User: The target is the liver-type-like fatty acid-binding protein from Diabrotica, possibly a single domain of it.

Target sequence: MALSGKYTVIDEDNFQNYLKAVGVNFQYHKYTIEFQQDGDKIKVNEFFGEKSLLFEIIVGKEVEEMSITGSKIKNYAIFFEDVLIVRRSDERTIIYNFKPTGGEIIHLAPNAFGKLIFKKDD

Starting binder: MSDRAILRILAENLESFRKMSVEGKEDFLEFMRENYPDARTSEEVLQGFADWAEERYGEEFRRR

Here is the predicted structure of the unmutated complex.
């Protein structure tokens, strides 16, 4: 299944508590994510409120990215059975579960968890 | 936490896990017993799943 496309977050479960637990004081009124996949390379462009974030994932390789706070972090990802798992050097793990019409995003950190539901726009 | 509870947490949070084979589920449960024997929360189960998946599938992606 091709994951490329634009997705809009339509629901959340405990995500604000997750953000508080990881020390991110951050609000959004619309959160959209664009994935552009080219083989093992996945560009991720996130839009939320007045901020945006663009980073690249290369499945199976460690890649540097800039966090929303401007810190350099490294990511490493695997992709299997429509699940993209991204490990970050700041001890956060993000699990994307892609479905034809959208999917779920699970955010994990030590002693913290939050979940987002997204819908594919096109 | 019981094996049944672990599998329920995955199915509720990762729809594609419901399609995993019996052999795959058993391999994951054994991984959880060995590496997360005291798991009590959904967060711990999902962390274990991510660790398990990386160990089982990460090598194949590195060869690409």
């Amino acid at each position: 299944m091709a994951l490329s496309g634009k997705y809009t977050v339509i629901d959340e479960d405990n995500f604000q508590n997750y953000l508080k637990a990881v020390g991110v004081n951050f609000q959004y009124h619309k959160y959209t994510i664009e994935f552009q996949q080219d083989g093992d390379k996945i560009k991720v462009n996130e839009f939320f409120g007045e901020k945006s974030l663009l980073f690249e994932i290369i499945v199976g390789k460690e890649v540097e990215e800039m966090s929303i706070t401007g810190s350099k972090i490294k990511n490493y990802a695997i992709f299997f059975e429509d699940v993209l798992i991204v490990r970050r050097s700041d001890e956060r793990t993000i699990i994307y579960n892609f479905k034809p019409t959208g999917g779920e995003i699970i955010h994990l950190a030590p002693n913290a968890f939050g979940k987002l539901i997204f819908k594919k726009d096109d | 936490m019981s094996d049944r509870a672990i599998l329920r947490i995955l199915a509720e949070n990762l729809e594609s896990f419901r399609k995993m084979s019996v052999e795959g589920k058993e391999d994951f449960l054994e991984f959880m017993r060995e590496n997360y024997p005291d798991a009590r929360t959904s967060e711990e189960v999902l962390q274990g799943f991510a660790d398990w998946a990386e160990e089982r599938y990460g090598e194949e992606f590195r060869r690409r």

Reply: All structures and changes in binding described here are a computational model's predictions rather than observations.

User: What does the binder mutation M20F do?

Reply: Predicted binding is much stronger. The binder's loop residue Met20 has no lasting contact with the target, whereas Phe20 rests against the target's Phe80 and Glu81. A rigid aromatic ring probably suits Phe80 better than flexible methionine does. This candidate becomes the running best.

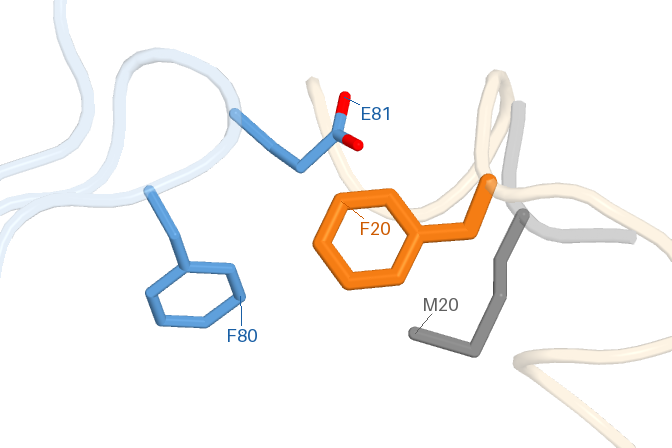
M20F beside the target's Phe80 and Glu81, with the old side chain gray, the new one orange and target residues blue. The close-ups each come from a single predicted structure, whose polar contacts are dashed; the text follows the consensus of the predictions, so the two can differ.

User: What about F20H, E43G, A50Q and W52M together?

Reply: They make predicted binding much weaker, so the running best stays. The binder cannot be placed reliably, leaving the new contacts unknown. The replaced residues meet the target's Phe80, Glu81, Ile85 and Phe113, so disturbed hydrophobic packing is plausible, and glycine may also loosen helix 4.

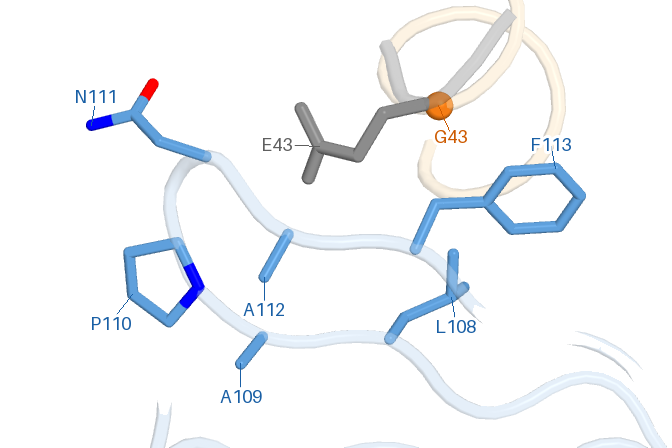
E43G, laid onto the earlier design's pose, with target residues Leu108 through Phe113.

User: How do Q47Y and R64N fare?

Reply: Predicted binding is weaker, and neither is kept. In binder helix 4, Tyr47 retains glutamine's contact with the target's Leu108, adds Ala109 and hydrogen-bonds to the Glu91 backbone. However, Asn64 gives up a faint contact with the target's Asp40, and the binder's Leu14 leaves the target's Ile106. The gains apparently do not cover the costs.

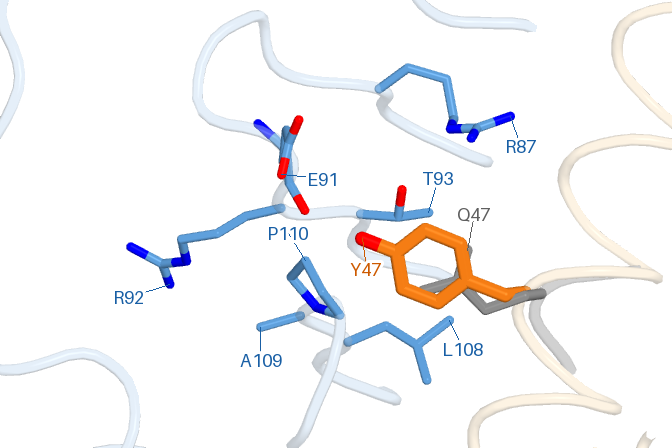
Q47Y with target residues including Glu91, Leu108 and Ala109.

User: And N13L alone?

Reply: This candidate has much weaker predicted binding and is dropped. Asn13, in binder helix 1, only grazes the target's Glu104, Ile106, Phe113 and Lys115, yet leucine leaves no dependable bound arrangement. Such light contacts do not explain the loss; asparagine may support the local backbone shape.

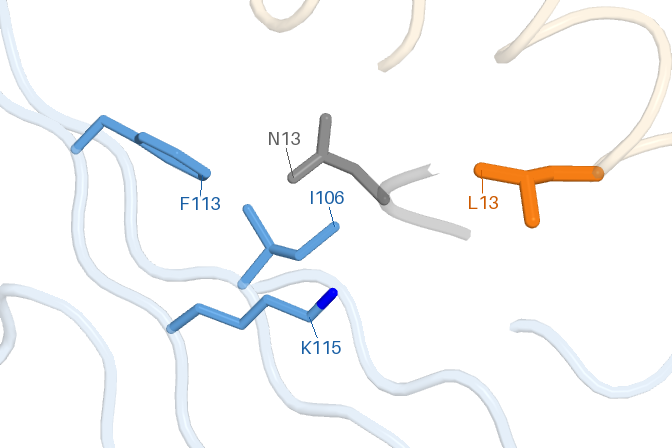
N13L, laid onto the earlier design's pose, near the target's Ile106, Phe113 and Lys115.

User: What happens with K19E and E43L?

Reply: Predicted binding is stronger, and both join the running best. In helix 4, the binder's Glu43 lies against the target's Phe113, while Leu43 also covers Asn111 and Ala112. Leucine probably suits this largely nonpolar patch better than a charge does. Position 19, in helix 2, has no stable contact before or after, though its contribution cannot be separated out.

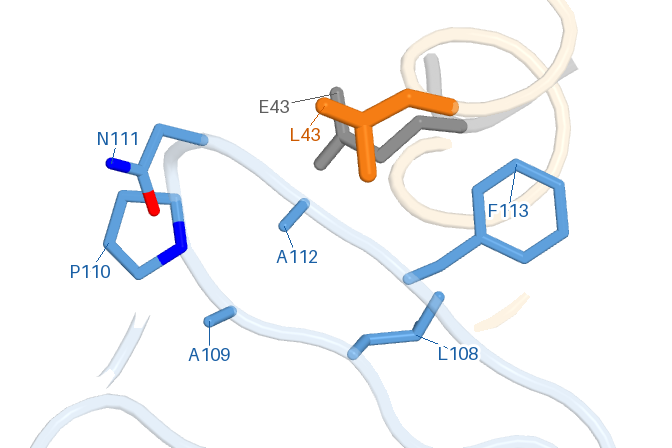
E43L with target residues including Asn111, Ala112 and Phe113.

User: What do E12P and E54T do?

Reply: The pair gives weaker predicted binding and is left behind. In binder helix 4, Thr54 replaces glutamate's salt bridge to the target's Arg87 with a hydrogen bond, probably a poorer match for that positive charge. Pro12 preserves the backbone hydrogen bond to the target's Lys115, but may strain helix 1.

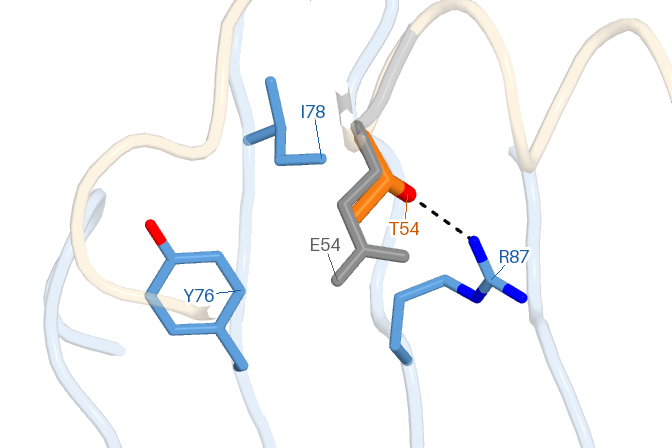
E54T beside the target's Tyr76, Ile78 and Arg87.

User: How about L10M, E12R, V22P and E59P?

Reply: Predicted binding comes out stronger, so all four are carried forward. The binder's loop residue Glu59 has no regular partner, but Pro59 settles against the target's Gly60 and Tyr76. Proline often sits well against aromatic rings and may steady the loop. Arg12 loses the backbone hydrogen bond to the target's Lys115, while positions 10 and 22, in helices 1 and 3, stay off the interface. No single mutation can be credited.

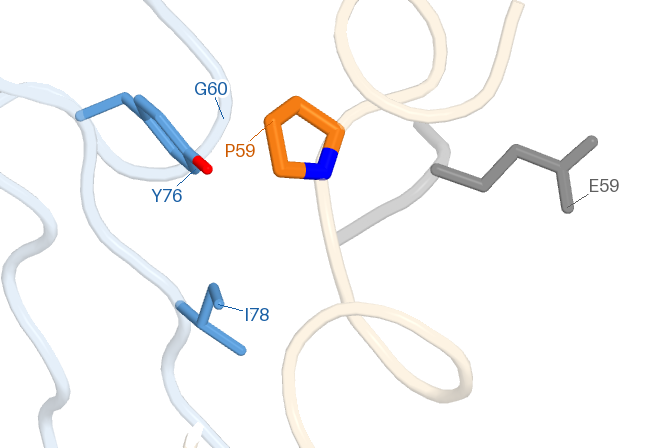
E59P beside the target's Gly60, Tyr76 and Ile78.

User: What comes of E19Y, Q47T, G58Y and R62L?

Reply: Predicted binding is weaker, leaving the running best unchanged. In that design, the binder's Glu19 now forms a salt bridge with the target's Lys99, which Tyr19 loses. Thr47 drops hydrogen bonds to the target's Ala109 and Pro110 backbone, and Leu62 lets go of the target's Tyr76. The loop's Tyr58 gains packing against the target's Val59, Gly60 and Ile78, apparently too little to compensate.

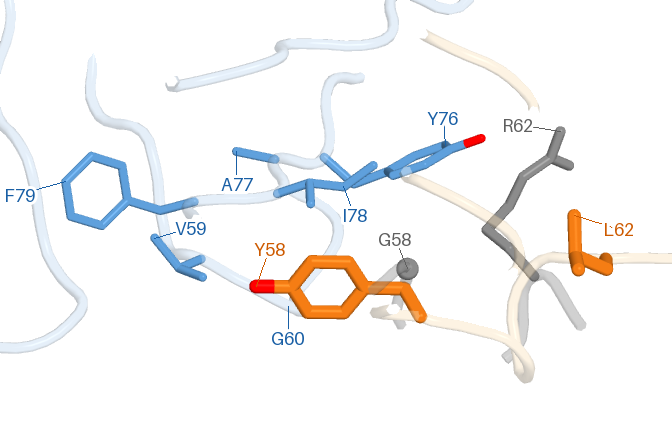
G58Y and R62L with target residues including Val59, Gly60, Tyr76 and Ile78.

User: And S16A, E30A, A53G and F61H?

Reply: Predicted binding is about the same, and none is adopted. In binder helix 2, Ala16 trades hydrogen bonds to the target's Asn97 for packing there and a backbone hydrogen bond to Glu104. Gly53 loosens contact with the target's Phe80, and the loop's His61 leaves the target's Lys61, Glu62 and Tyr76. Position 30 remains uninvolved. New packing by the binder's Leu14 may offset the losses.

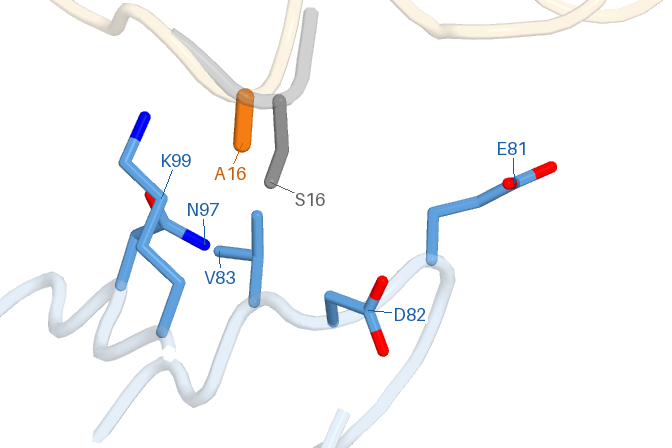
S16A with target residues including Val83, Asn97 and Lys99.

User: What if A53G comes with A11G, S42E and F61Y?

Reply: There is little change in predicted binding, so the running best holds. Glu42, in binder helix 4, meets the target's Phe113 as serine does, and position 11 has no partner either way. Gly53 again only brushes the target's Phe80, and Tyr61 loses phenylalanine's contacts. This suggests that the binder's Ala53 and Phe61 are not essential.

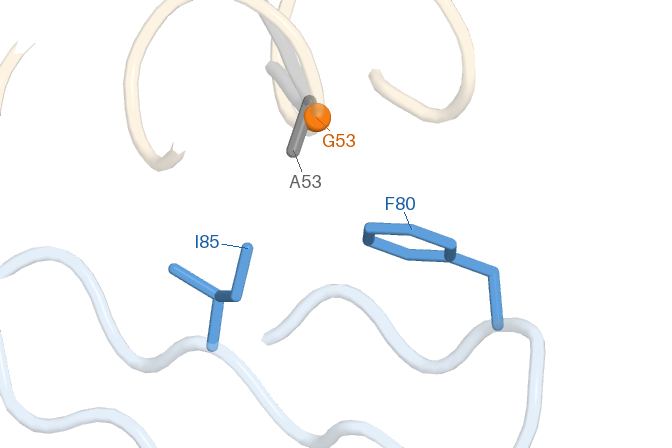
A53G beside the target's Phe80 and Ile85.

User: How does a candidate with N13S, E19H, F20L and E54D do?

Reply: Its predicted binding is weaker, and it is set aside. The binder's His19 loses the salt bridge to the target's Lys99, and Leu20 only skims the target's Phe80 and Glu81. Ser13 and Asp54 preserve their predecessors' contacts, so the missing charge pair and aromatic ring are the likelier causes.

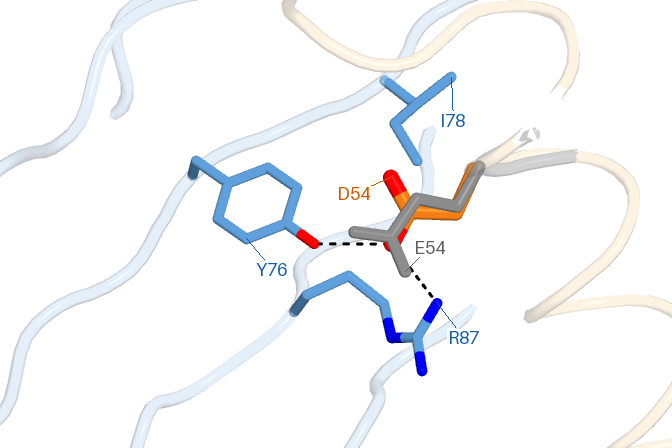
E54D beside the target's Tyr76, Ile78 and Arg87.

User: What about E15V and E19D, both in helix 2?

Reply: Predicted binding becomes much weaker, and both are discarded. The binder's Val15 keeps the backbone hydrogen bond to the target's Glu104 and removes a like-charge pairing with it. But Asp19 loses the target's Lys99, perhaps because it is shorter than glutamate. Backbone hydrogen bonds from the binder's Asn13 and Ser16 to the target's Lys115 and Asn97 also vanish, suggesting that the whole segment shifts.

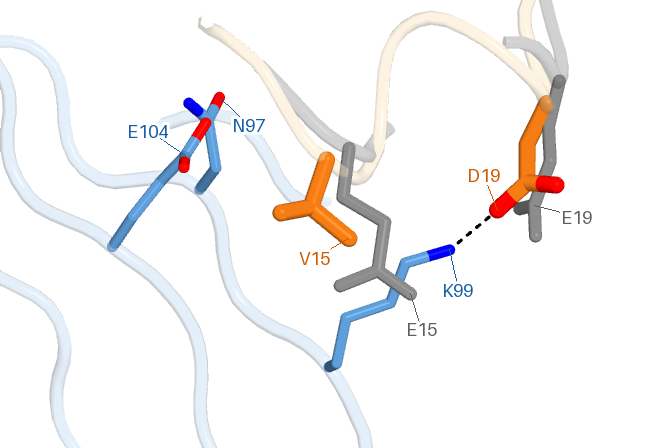
E15V and E19D beside the target's Asn97, Lys99 and Glu104.

User: What does S16A do by itself?

Reply: It leaves predicted binding essentially unchanged, and Ser16 stays. Alanine again swaps hydrogen bonds to the target's Asn97 for packing, plus a backbone hydrogen bond to Glu104. The binder's Leu14 moves from the target's Val83 and Asn97 to Ile95, Glu104 and Ile106. Serine's hydroxyl appears dispensable, perhaps because of this rearrangement.

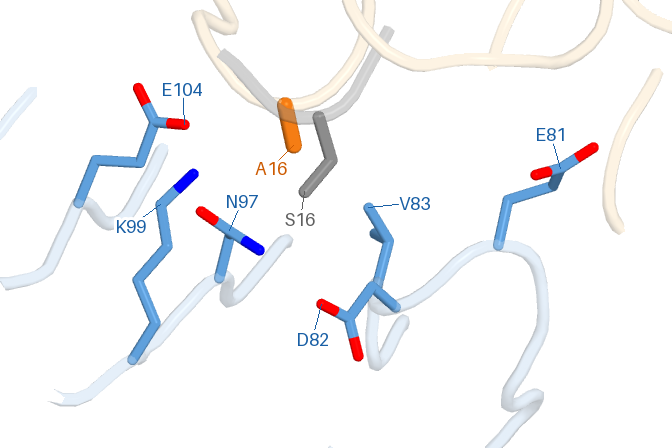
S16A with target residues including Val83, Asn97 and Glu104.

User: And E54H by itself?

Reply: Predicted binding is weaker, so the binder keeps Glu54. Glutamate forms a salt bridge with the target's Arg87 and a hydrogen bond with Tyr76, while lying against Tyr76 and Ile78. Histidine touches all of these and Ile85, but makes neither polar link. Hydrogen bonds from the binder's Ala50 and Arg62 disappear too. A negative charge seems more useful here than extra packing.

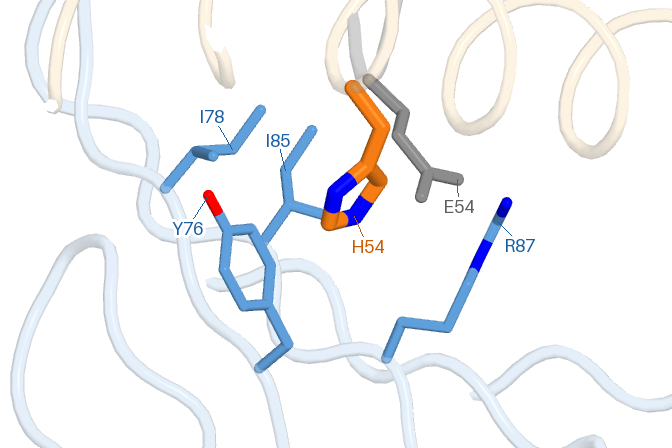
E54H beside the target's Tyr76, Ile78, Ile85 and Arg87.

User: How do L43I and Y57F, both in helix 4, compare?

Reply: They yield weaker predicted binding and are not retained. The binder's Ile43 still meets the target's Asn111, Ala112 and Phe113, and Phe57 still meets the target's Phe80, so direct contacts do not explain it. Elsewhere, hydrogen bonds to the target's Asn97, Pro110 and Tyr76 are lost, which may outweigh a new salt bridge from the binder's Arg62 to the target's Glu62.

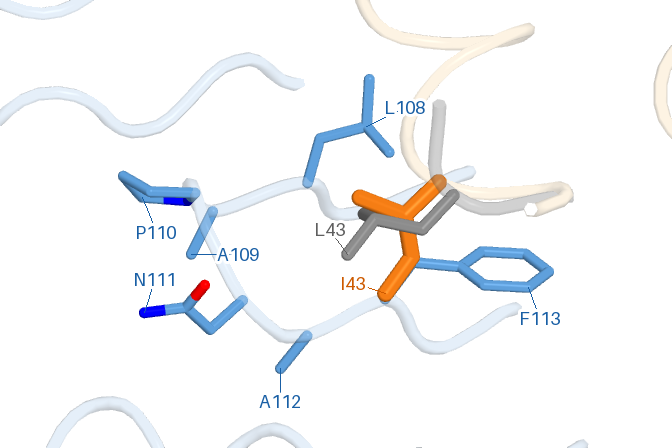
L43I with target residues including Asn111, Ala112 and Phe113.

User: What if S16A is paired with S42A?

Reply: Predicted binding stays roughly level, and the running best stands. The binder's Ala16 rests against the target's Asn97 instead of hydrogen-bonding to it, and Ala42 keeps serine's contact with the target's Phe113. Neither site appears to need a hydroxyl.

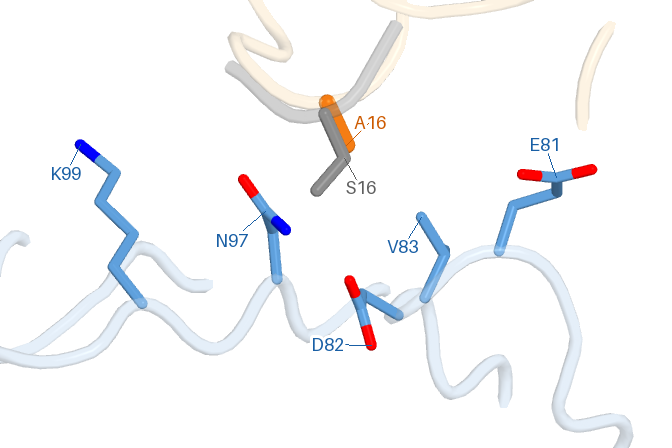
S16A with target residues including Asp82, Val83 and Asn97.

User: What follows from F20S, L43F, L46R and A53F?

Reply: Much weaker predicted binding follows, and none is kept. No trustworthy complex emerges to show new contacts. The binder's Leu46, in helix 4, normally nestles among the target's Ile106, Leu108 and Phe113, where arginine's charge probably fits poorly. Ser20 also removes the ring beside the target's Phe80, and phenylalanines at 43 and 53 may crowd the interface.

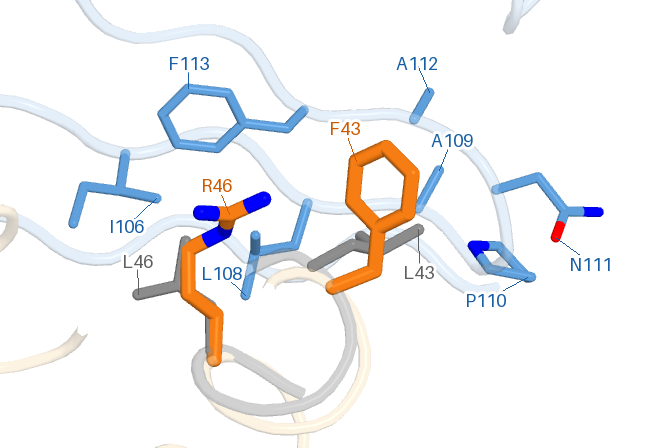
L43F and L46R, laid onto the earlier design's pose, with target residues including Ile106, Leu108 and Phe113.

User: And E15F, E19A, A53E and F61L?

Reply: Predicted binding is much weaker, and the candidate is dropped. The binder's Phe15 gains packing around the target's Asn97 and Lys99, and Leu61 shifts to the target's Ile78, but Ala19 loses the salt bridge. Glu53 meets the target's Ile85 instead of Phe80, and the binder's Phe20, Phe49 and Trp52 all leave Phe80 as well. Adding a charge may disrupt that aromatic cluster.

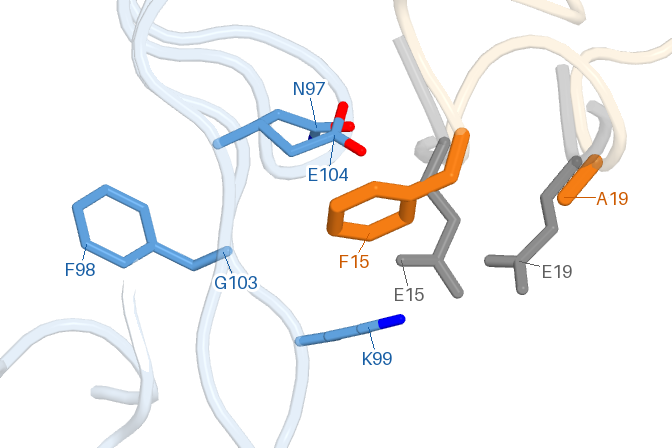
E15F and E19A with target residues including Asn97, Lys99, Gly103 and Glu104.

User: Which design is best overall?

Reply: The candidate carrying L10M, E12R, K19E, M20F, V22P, E43L and E59P, whose predicted binding is much stronger than the starting binder's.

Final sequence: MSDRAILRIMARNLESFREFSPEGKEDFLEFMRENYPDARTSLEVLQGFADWAEERYGPEFRRR

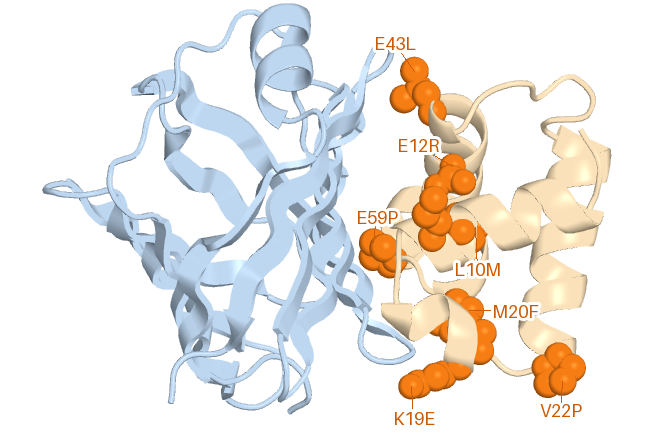
The whole final complex, with the target pale blue, the binder pale orange and side chains that differ from the start as orange spheres.

User: What does this target want from a binder?

Reply: The predictions favor covering two hydrophobic patches. Around the target's Phe80, they favor phenylalanine at binder position 20, the one gain traced to a single mutation, alongside Phe49, Trp52, Tyr57 and a small residue at 53. Around the target's Leu108 and Phe113, they favor leucines at binder positions 43 and 46.

Polar links complete the interface: the binder's Glu54 with the target's Arg87 and Tyr76, Glu19 with the target's Lys99, and Gln47 with the target's backbone at Ala109 and Pro110. The binder's Pro59 and Arg62 appear useful against the target's Tyr76. Of these, only Glu54 is tested alone. Binder positions 16, 42 and 61 seem more tolerant.

The predictions argue against leucine at 13 and histidine at 54. Less certainly, because the mutations come in groups, they disfavor charges at 46 or 53 and replacing Phe20 or Glu19. Added contacts do not ensure stronger predicted binding when existing salt bridges, hydrogen bonds or aromatic packing are lost.